# Side-chain chemistry of a nanobody against a DUF2237 domain-containing protein

This site on a DUF2237 domain-containing protein posed a problem of mixed chemistry. Arginines, glutamates, aromatic rings and backbone polar groups lay close together, so a binder had to cover nonpolar surface while compensating for the water it displaced from charges.

Target sequence: MGQGQNVLGQDLEVCCCAPMTGWYRNGFCQTDVQDRGSHTVCAEMTEEFLLFSRDRGNDLMTPRPEFNFPGLKAGDRWCLCASRWQEAFEAGMAPPVVLQSTEKSALRYVSLADLQAHALPV

Starting nanobody (VHH) sequence: EVQLVESGGGLVQPGGSLRLSCAASGFTFEHYSMSWVRQAPGKGLEWVATIDHFTKITDYVDSVKGRFTISRDNAKKSLYLQMNSLRAEDTAVYYCAAINEDVARNGLYFDYRGQGTLVTVSS

The two are predicted to dock like this:
Amino acid sequence: MGQGQNVLGQDLEVCCCAPMTGWYRNGFCQTDVQDRGSHTVCAEMTEEFLLFSRDRGNDLMTPRPEFNFPGLKAGDRWCLCASRWQEAFEAGMAPPVVLQSTEKSALRYVSLADLQAHALPV
Amino acid sequence: EVQLVESGGGLVQPGGSLRLSCAASGFTFEHYSMSWVRQAPGKGLEWVATIDHFTKITDYVDSVKGRFTISRDNAKKSLYLQMNSLRAEDTAVYYCAAINEDVARNGLYFDYRGQGTLVTVSS
């Protein structure tokens, strides 16, 4: 996997390896043209967001072994689909994000200012 | 019971057009990103197009860009594929599909898929 850029214009950093996240399940929020969901926003799960997301048809808590998806709990970091982060943001339910680990193409769906407003402290 | 029922397939000459429809029931349609996928004779499934549930941003496989248009009508619980400038290589069974995109990984999987409608492009 070549190294991509984050939303700050820097080298993309790892999002999480436990759980192993990303479109390629390699810990990075890397994407390609076949990644229809744009798994580019490195977000730290909150219970509030997980429940909101399930109610909106995006159940992130139930394991799906066929997708190598472990099921998430509060505190886990995951490369979220950018439109799902945007949906949560507009509802006041967006989880915090790790800017250094959020891939630049997320900006097709979300603004940098909105991501910065929810950035985890460095 | 979840149902996805495709219609609008048929025999068409190269350069022709078809409009596929998919009627959805048994789930909250507007919560799902929706895709068209196809299977050519003797081949595996190929993703064709997706429309996002929230932003409505659309994406297409390169071979159909500029020729196919995906759309949805949430009030009618329906998904559409307008296919123009059809070519012989577009011959396939076309399926309407829904998937929770966040759980997806590189590979082709669905939560729900219809039974398909056959499109044949032949002289």
């Amino acid at each position: 996997m070549g190294q991509g850029q984050n939303v700050l214009g820097q080298d993309l950093e790892v999002c999480c390896c436990a759980p192993m996240t990303g479109w390629y399940r390699n810990g990075f929020c890397q994407t390609d043209v076949q990644d229809r969901g744009s798994h580019t926003v490195c977000a730290e799960m909150t219970e509030e967001f997980l429940l909101f997301s399930r109610d909106r048809g995006n159940d992130l808590m139930t394991p799906r072994p066929e997708f190598n998806f472990p099921g998430l709990k509060a505190g886990d970091r995951w490369c979220l689909c950018a439109s799902r982060w945007q949906e949560a943001f507009e509802a006041g339910m967006a989880p915090p994000v790790v800017l250094q680990s959020t891939e630049k193409s997320a900006l097709r769906y979300v603004s940098l200012a909105d991501l910065q407003a929810h950035a985890l402290p460095v | 019971e979840v149902q996805l029922v495709e219609s609008g397939g048929g025999l068409v000459q190269p350069g022709g057009s078809l409009r596929l429809s998919c009627a959805a029931s048994g789930f909250t349609f507007e919560h799902y990103s929706m895709s068209w996928v196809r299977q050519a004779p003797g081949k595996g499934l190929e993703w064709v197009a997706t429309i996002d549930h929230f932003t409505k941003i659309t994406d297409y496989v390169d071979s159909v860009k500029g020729r196919f248009t995906i759309s949805r009508d949430n009030a009618k619980k329906s998904l559409y594929l307008q296919m123009n400038s059809l070519r012989a290589e577009d011959t396939a069974v076309y399926y309407c599909a829904a998937i929770n995109e966040d759980v997806a990984r590189n590979g082709l999987y669905f939560d729900y898929r219809g039974q398909g409608t056959l499109v044949t492009v032949s002289s």

All structures and binding effects described here, however plausible, were computed rather than measured. Numbering was sequential along each chain and followed no antibody scheme. Mutations were made in the best binder so far, called the template.

## 1. I57S

I57S replaced the binder's Ile57, a CDR2 residue that rested against target Arg108 and Tyr109. The I57S form was predicted to grip the target less tightly, and the starting template was kept. Ser57 made no lasting contact, and the salt bridge from binder Asp59 moved from target Arg108 to Arg36. Serine was probably too small and polar to cover this helical surface.

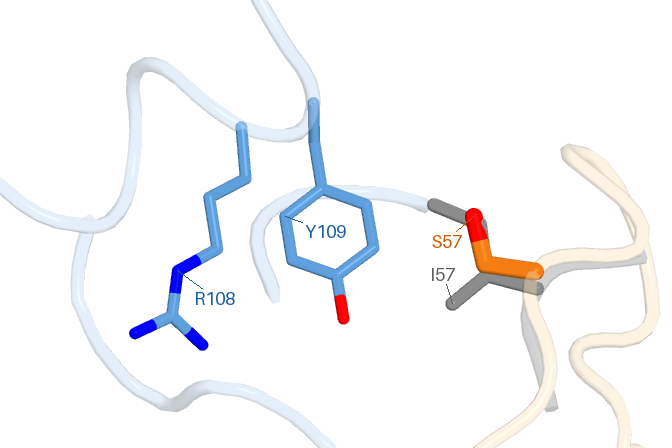
I57S beside target Arg108 and Tyr109, with the old side chain gray, the new one orange and target residues blue. Dashes in these pictures mark polar contacts in a single prediction; only those that persist from model to model count as bonds in the text.

## 2. D102A

In CDR3, binder Asp102 hydrogen-bonded to target His39, Asn58 and the Cys81 backbone, and lay against Leu60 and Leu80. Binding was evaluated for D102A, which was predicted to help, and this design became the template. Ala102 touched only target Asn58, bonding to it through the backbone, while binder Ala104 gained contact with target Trp23. Stripping water from the aspartate may have cost more than its hydrogen bonds repaid.

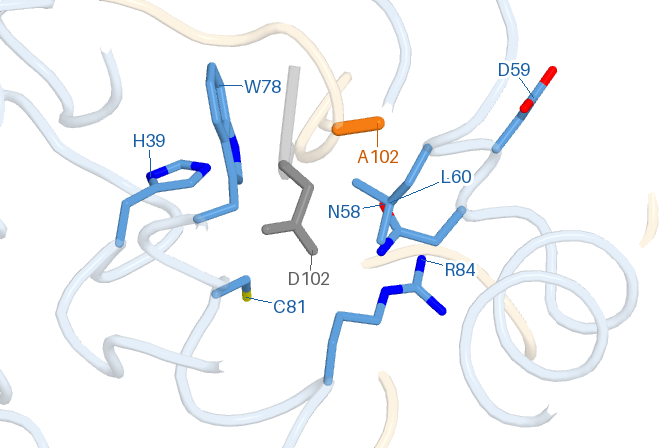
D102A with target His39, Asn58, Leu60 and Cys81.

## 3. D59L

D59L replaced the binder's Asp59 in CDR2, which formed a salt bridge with target Arg108. In the prediction, the binder ended up binding about as well as before, so the template stood. Leu59 leaned on target Arg36, as did binder Glu101, while binder Ala102 lost its hold on target Asn58. The new contacts plausibly offset those given up.

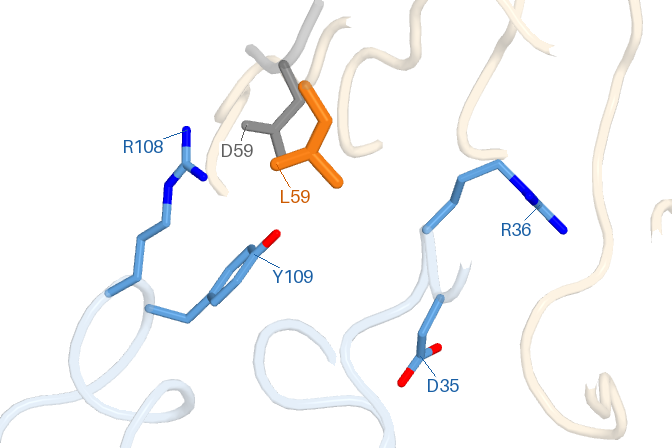
D59L with target Arg36, Arg108 and Tyr109.

## 4. F54E and I57L

This design combined F54E and I57L in CDR2. Binder Phe54 had covered target Gln86, Glu87 and Glu90, and binder Ile57 had met target Arg108 and Tyr109. The variant was predicted to bind far less strongly than the template and was discarded. Leu57 kept the same partners, whereas Glu54 brought a negative charge near target Glu87 and Glu90. Repulsion was a likely cause, although neither mutation was tested alone.

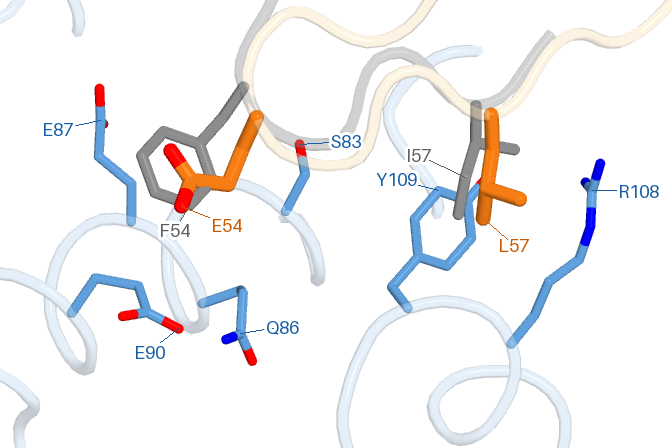
F54E and I57L with target Gln86, Glu87, Glu90, Arg108 and Tyr109.

## 5. A104W

Binder Ala104 in CDR3 touched target Trp23, and its backbone bonded to target Arg25. Given A104W, the variant was expected to roughly equal the template, which was retained. Trp104 reached target Trp23 and Arg36 but lacked the backbone bond, suggesting an even trade between added surface and a polar contact.

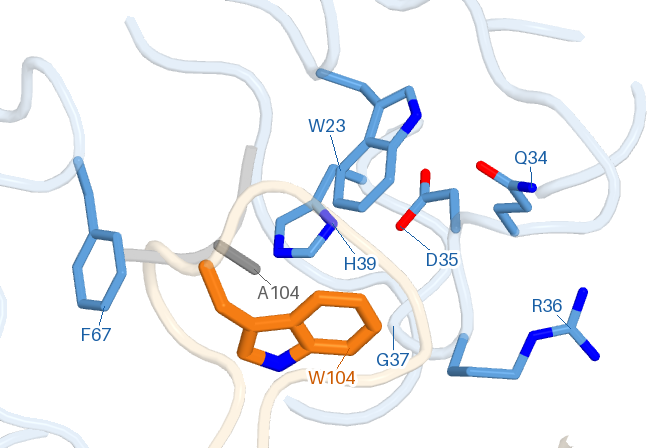
A104W with target Trp23, Gln34 and Arg36.

## 6. V103K and G107P

V103K and G107P both altered CDR3. Binder Val103 had sat against target Arg64, Phe67 and Phe69, with a backbone bond to Arg25, while binder Gly107 had no stable partner. The doubly mutated form was predicted to grip more tightly and became the template.

Lys103 preserved the valine's contacts and added a hydrogen bond to the backbone of target Asp59, despite approaching the positive Arg64. Pro107 settled against target Trp23 and Gln34, and the backbone bond of binder Ala102 switched from target Asn58 to His39. The added contacts or a loop stiffened by proline could have helped, but the contributions could not be separated.

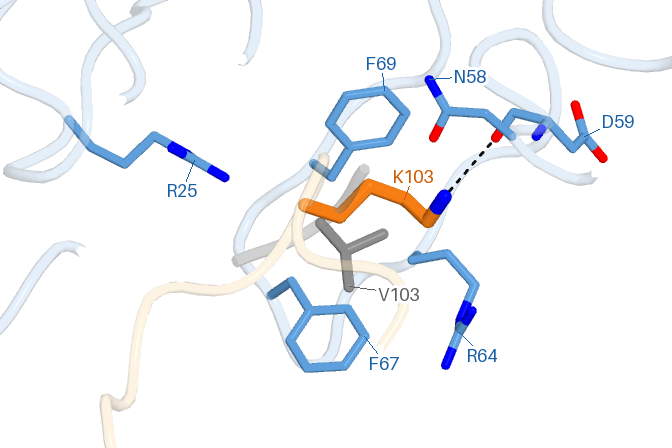
V103K with target Arg25, Asp59, Arg64, Phe67 and Phe69.

## 7. K103M

K103M removed the charge of binder Lys103, which bonded to target Arg25 and Asp59 and lay along Arg64, Phe67 and Phe69. The mutation neither helped nor hurt computed binding, and lysine stayed. Met103 retained the packing without the hydrogen bonds. Relief from repulsion by target Arg64 may have balanced that loss, or the packing may simply have mattered most.

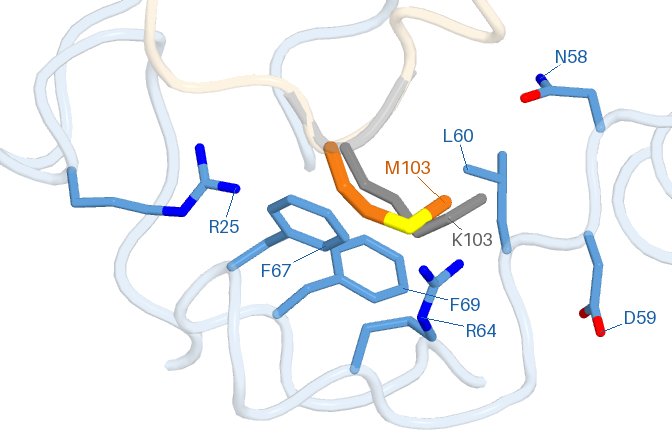
K103M with target Asp59, Arg64, Phe67 and Phe69.

## 8. D52Y and R105L

D52Y replaced binder Asp52 in CDR2, a hydrogen-bond partner of target Ser83, and R105L replaced binder Arg105 in CDR3, which lay against the like-charged target Arg25. With this pair, the modelled binder ended up binding far worse, and neither was kept. Tyr52 exchanged Ser83 for target Arg36, Gly37 and Tyr109, while Leu105 touched target Arg25, Phe67 and Asn68. The lost hydrogen bond or the tyrosine's bulk might have been responsible, but so might the loss of arginine.

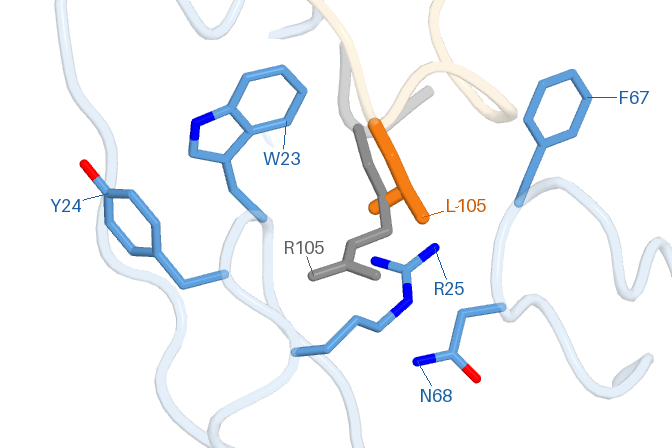
R105L with target Arg25, Phe67 and Asn68.

## 9. T55S

T55S removed a methyl group from binder Thr55, which nestled against target Ser83 and Tyr109. The variant was predicted to bind far less strongly, leaving the template unchanged. Ser55 had no persistent contact, and binder Ile57, Thr58 and Asp59 all let go of target Arg108. The branched threonine apparently helped to seat this whole stretch of CDR2.

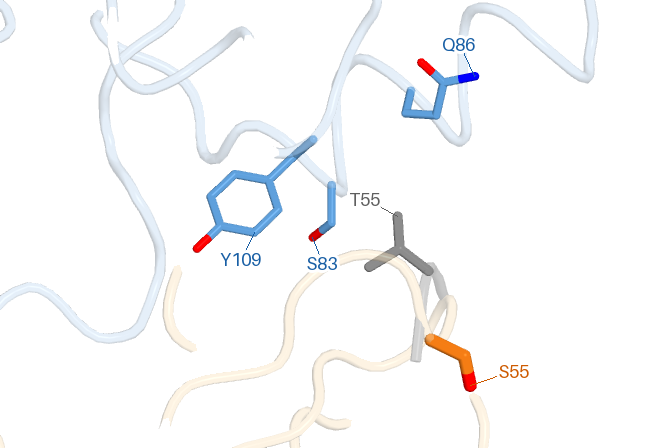
T55S with target Ser83, Gln86 and Tyr109.

## 10. F54H

Binder Phe54 lay across Gln86, Glu87 and Glu90 on a target helix. Given F54H, the variant was expected to fall short of the template and was set aside. His54 kept contact with both target glutamates and hydrogen-bonded to Glu90, but no longer touched Gln86. Coverage by a larger, nonpolar ring seemed worth more than the added polar bond.

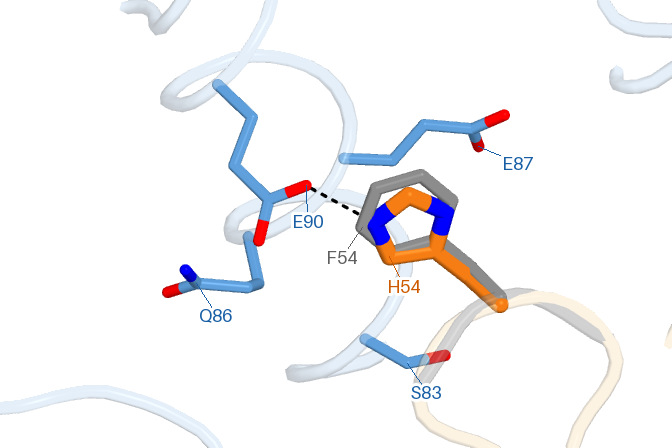
F54H with target Gln86, Glu87 and Glu90.

## 11. Y109G

Y109G removed the side chain of the binder's Tyr109, a CDR3 residue resting on target Phe67. This form was predicted to grip far less tightly and was not carried forward. Gly109 only grazed target Trp23, and the binder shifted, losing contacts such as that of its Thr55 with target Ser83. The ring had probably braced the interface, and glycine may also have loosened the loop.

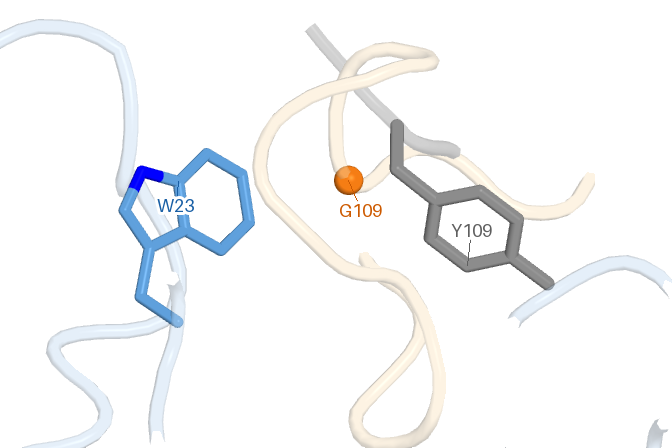
Y109G with target Trp23, the old binder superimposed on the new pose.

## 12. A102E

Binder Ala102 engaged the target only through a backbone hydrogen bond to His39. Binding was evaluated for A102E, which helped in the prediction, making this design the template. Glu102 kept that bond, added others to target Asn58 and the Cys81 backbone, and fitted against Asn58, Leu60, Leu80 and Cys81.

The original aspartate had the same partners yet was outperformed by alanine, so the contacts alone did not explain the gain. The longer glutamate may have reached them with less strain, although the surrounding loop had also changed in the meantime.

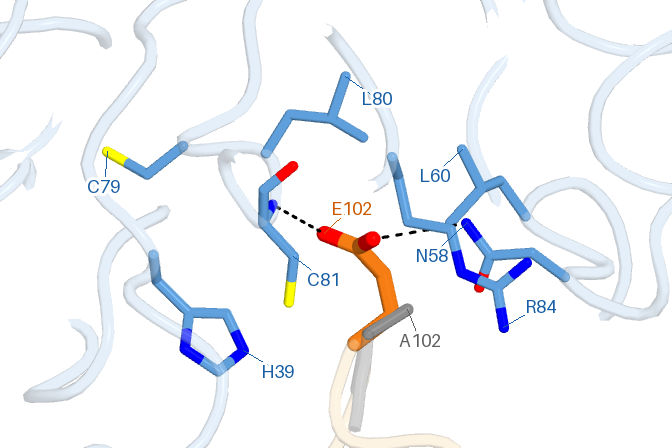
A102E with target His39, Asn58, Leu60, Leu80 and Cys81.

## 13. E101R and E102D

E101R and E102D changed adjacent CDR3 residues. Binder Glu101 had touched target Arg36 and Gly37, with a backbone bond to His39, while binder Glu102 had occupied the pocket around target Asn58 and Cys81. The binder ended up with far worse predicted binding, and the template was kept. Arg101 merely brushed target Gly37 and Arg84, and Asp102 scarcely reached target His39. Charge reversal, shortening or both presumably unseated this segment.

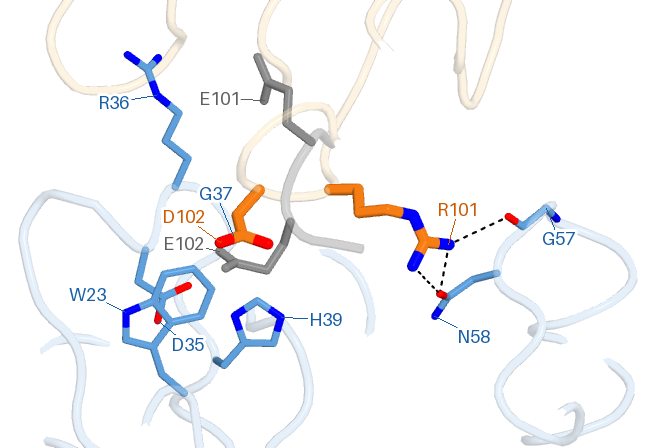
E101R and E102D with target Arg36, Gly37, His39 and Asn58, the old binder superimposed on the new pose.

## 14. R105S and Y109M

R105S and Y109M replaced binder Arg105 and Tyr109, which both touched target Phe67, the arginine also meeting target Arg25. The variant was computed to bind far less strongly than the template and was dropped. Ser105 made only glancing contact, although Met109 still reached Phe67. Binder Asn100 also lost its hydrogen bonds to target Gly57 and Asn58. Smaller side chains may have let CDR3 rearrange, but neither mutation could be singled out.

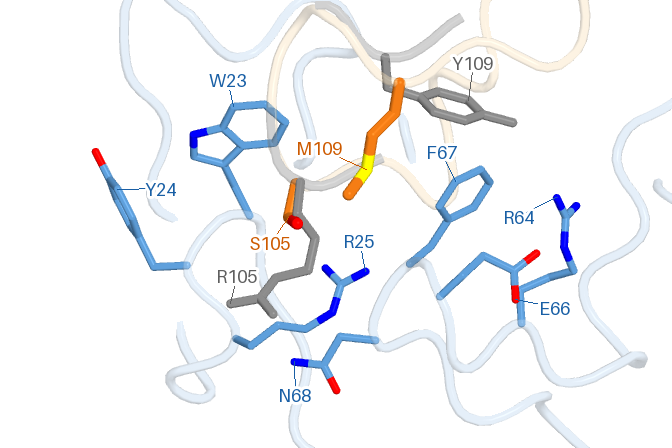
R105S and Y109M with target Trp23, Arg25 and Phe67.

## 15. E102D

Binder Glu102 bonded to target His39, Asn58 and Cys81 and touched Leu60 and Leu80. Given E102D alone, the variant was expected to fall far short of the template, so glutamate remained. Asp102 preserved the hydrogen bonds but lost target Leu80, and binder His53 no longer rested on target Glu87. These changes were modest for so large an effect. A shorter side chain may have made its bonds only by straining the loop, which would also fit the earlier benefit of replacing aspartate with alanine.

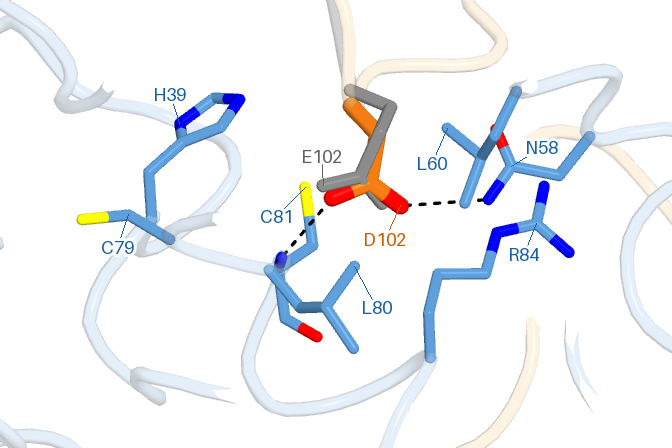
E102D with target His39, Asn58, Leu60, Leu80 and Cys81.

## 16. E101R

E101R alone reversed the charge of binder Glu101, which contacted target Arg36, Gly37 and His39. This form was predicted to grip far less tightly and was rejected. It could not be placed reliably on the target, so its contacts were unknown. Repulsion from target Arg36 was a reasonable inference from the template's structure.

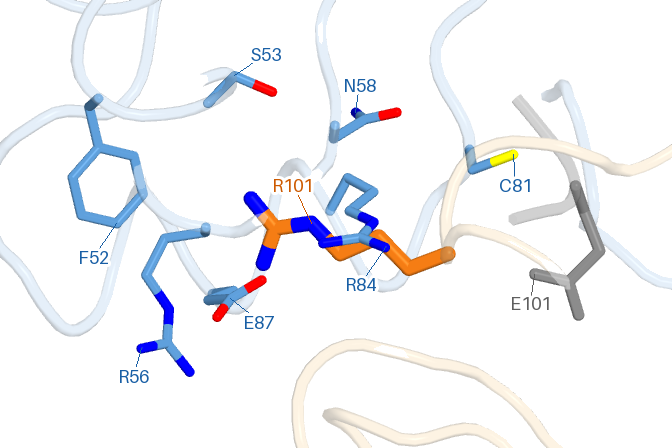
E101R with target Arg56, Asn58, Arg84 and Glu87, the variant superimposed on the earlier design's pose.

## 17. D59E and E102P

D59E lengthened binder Asp59, the salt-bridge partner of target Arg108, and E102P replaced binder Glu102 in the pocket around target Asn58 and Cys81. With both mutations, the modelled binder ended up binding far worse, and the template stood. Glu59 maintained the salt bridge, whereas Pro102 contacted only target Gly37 and His39. Vacating the pocket and constraining the backbone were plausible causes, although a contribution from D59E could not be excluded.

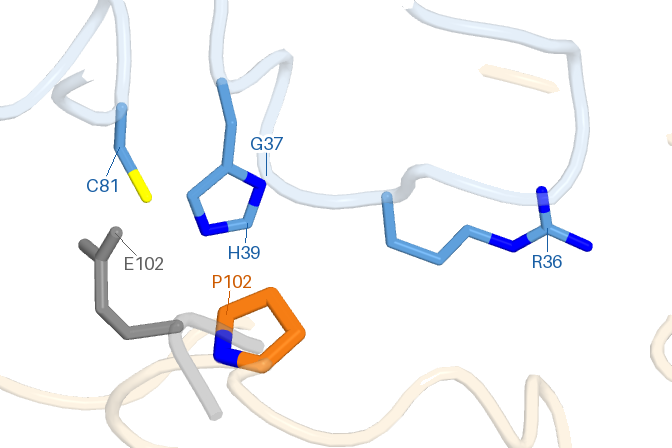
E102P with target Gly37, His39 and Cys81, the old binder superimposed on the new pose.

## The final design and the target's preferences

The best binder was design 12, which differed from the start by D102E, V103K and G107P. It was predicted to bind far better than the starting nanobody, and its interface was modelled with confidence.

Final sequence: EVQLVESGGGLVQPGGSLRLSCAASGFTFEHYSMSWVRQAPGKGLEWVATIDHFTKITDYVDSVKGRFTISRDNAKKSLYLQMNSLRAEDTAVYYCAAINEEKARNPLYFDYRGQGTLVTVSS

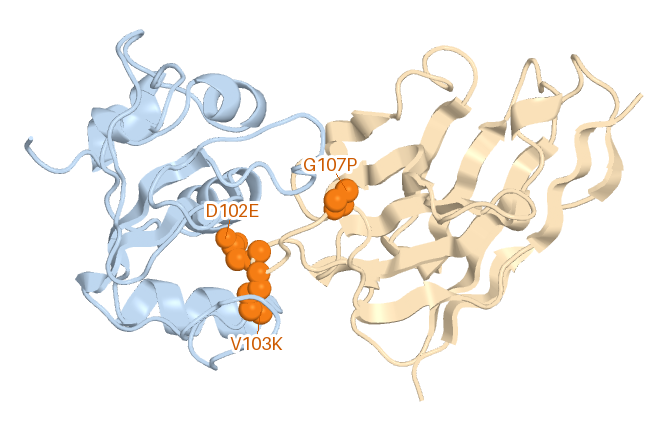
The final complex, with the target pale blue, the binder pale orange and side chains that differ from the start as orange spheres.

In the binder's CDR2, the predictions favored close coverage of the target's helices: a nonpolar aromatic ring at position 54, branched threonine at 55 and a hydrophobic side chain at 57. Serine at 55 or 57 and histidine at 54 were disfavored, as was a paired change that placed glutamate at 54 beside the target's own glutamates. Position 59 tolerated exchanging its salt bridge for leucine packing.

In CDR3, the predictions favored glutamate over arginine at 101, next to target Arg36, and glutamate at 102, where the shorter aspartate was no substitute. They also favored keeping the binder's Tyr109 against target Phe67. Lysine at 103 and proline at 107 helped as a pair, with methionine serving about equally at 103, while 104 accepted alanine or tryptophan. Binder Asp52 and Arg105 were changed only in unfavorable pairs, leaving their individual roles unresolved. Overall, the predictions favored side chains long enough to reach their partners, and warned against trimming those that appeared to seat either loop.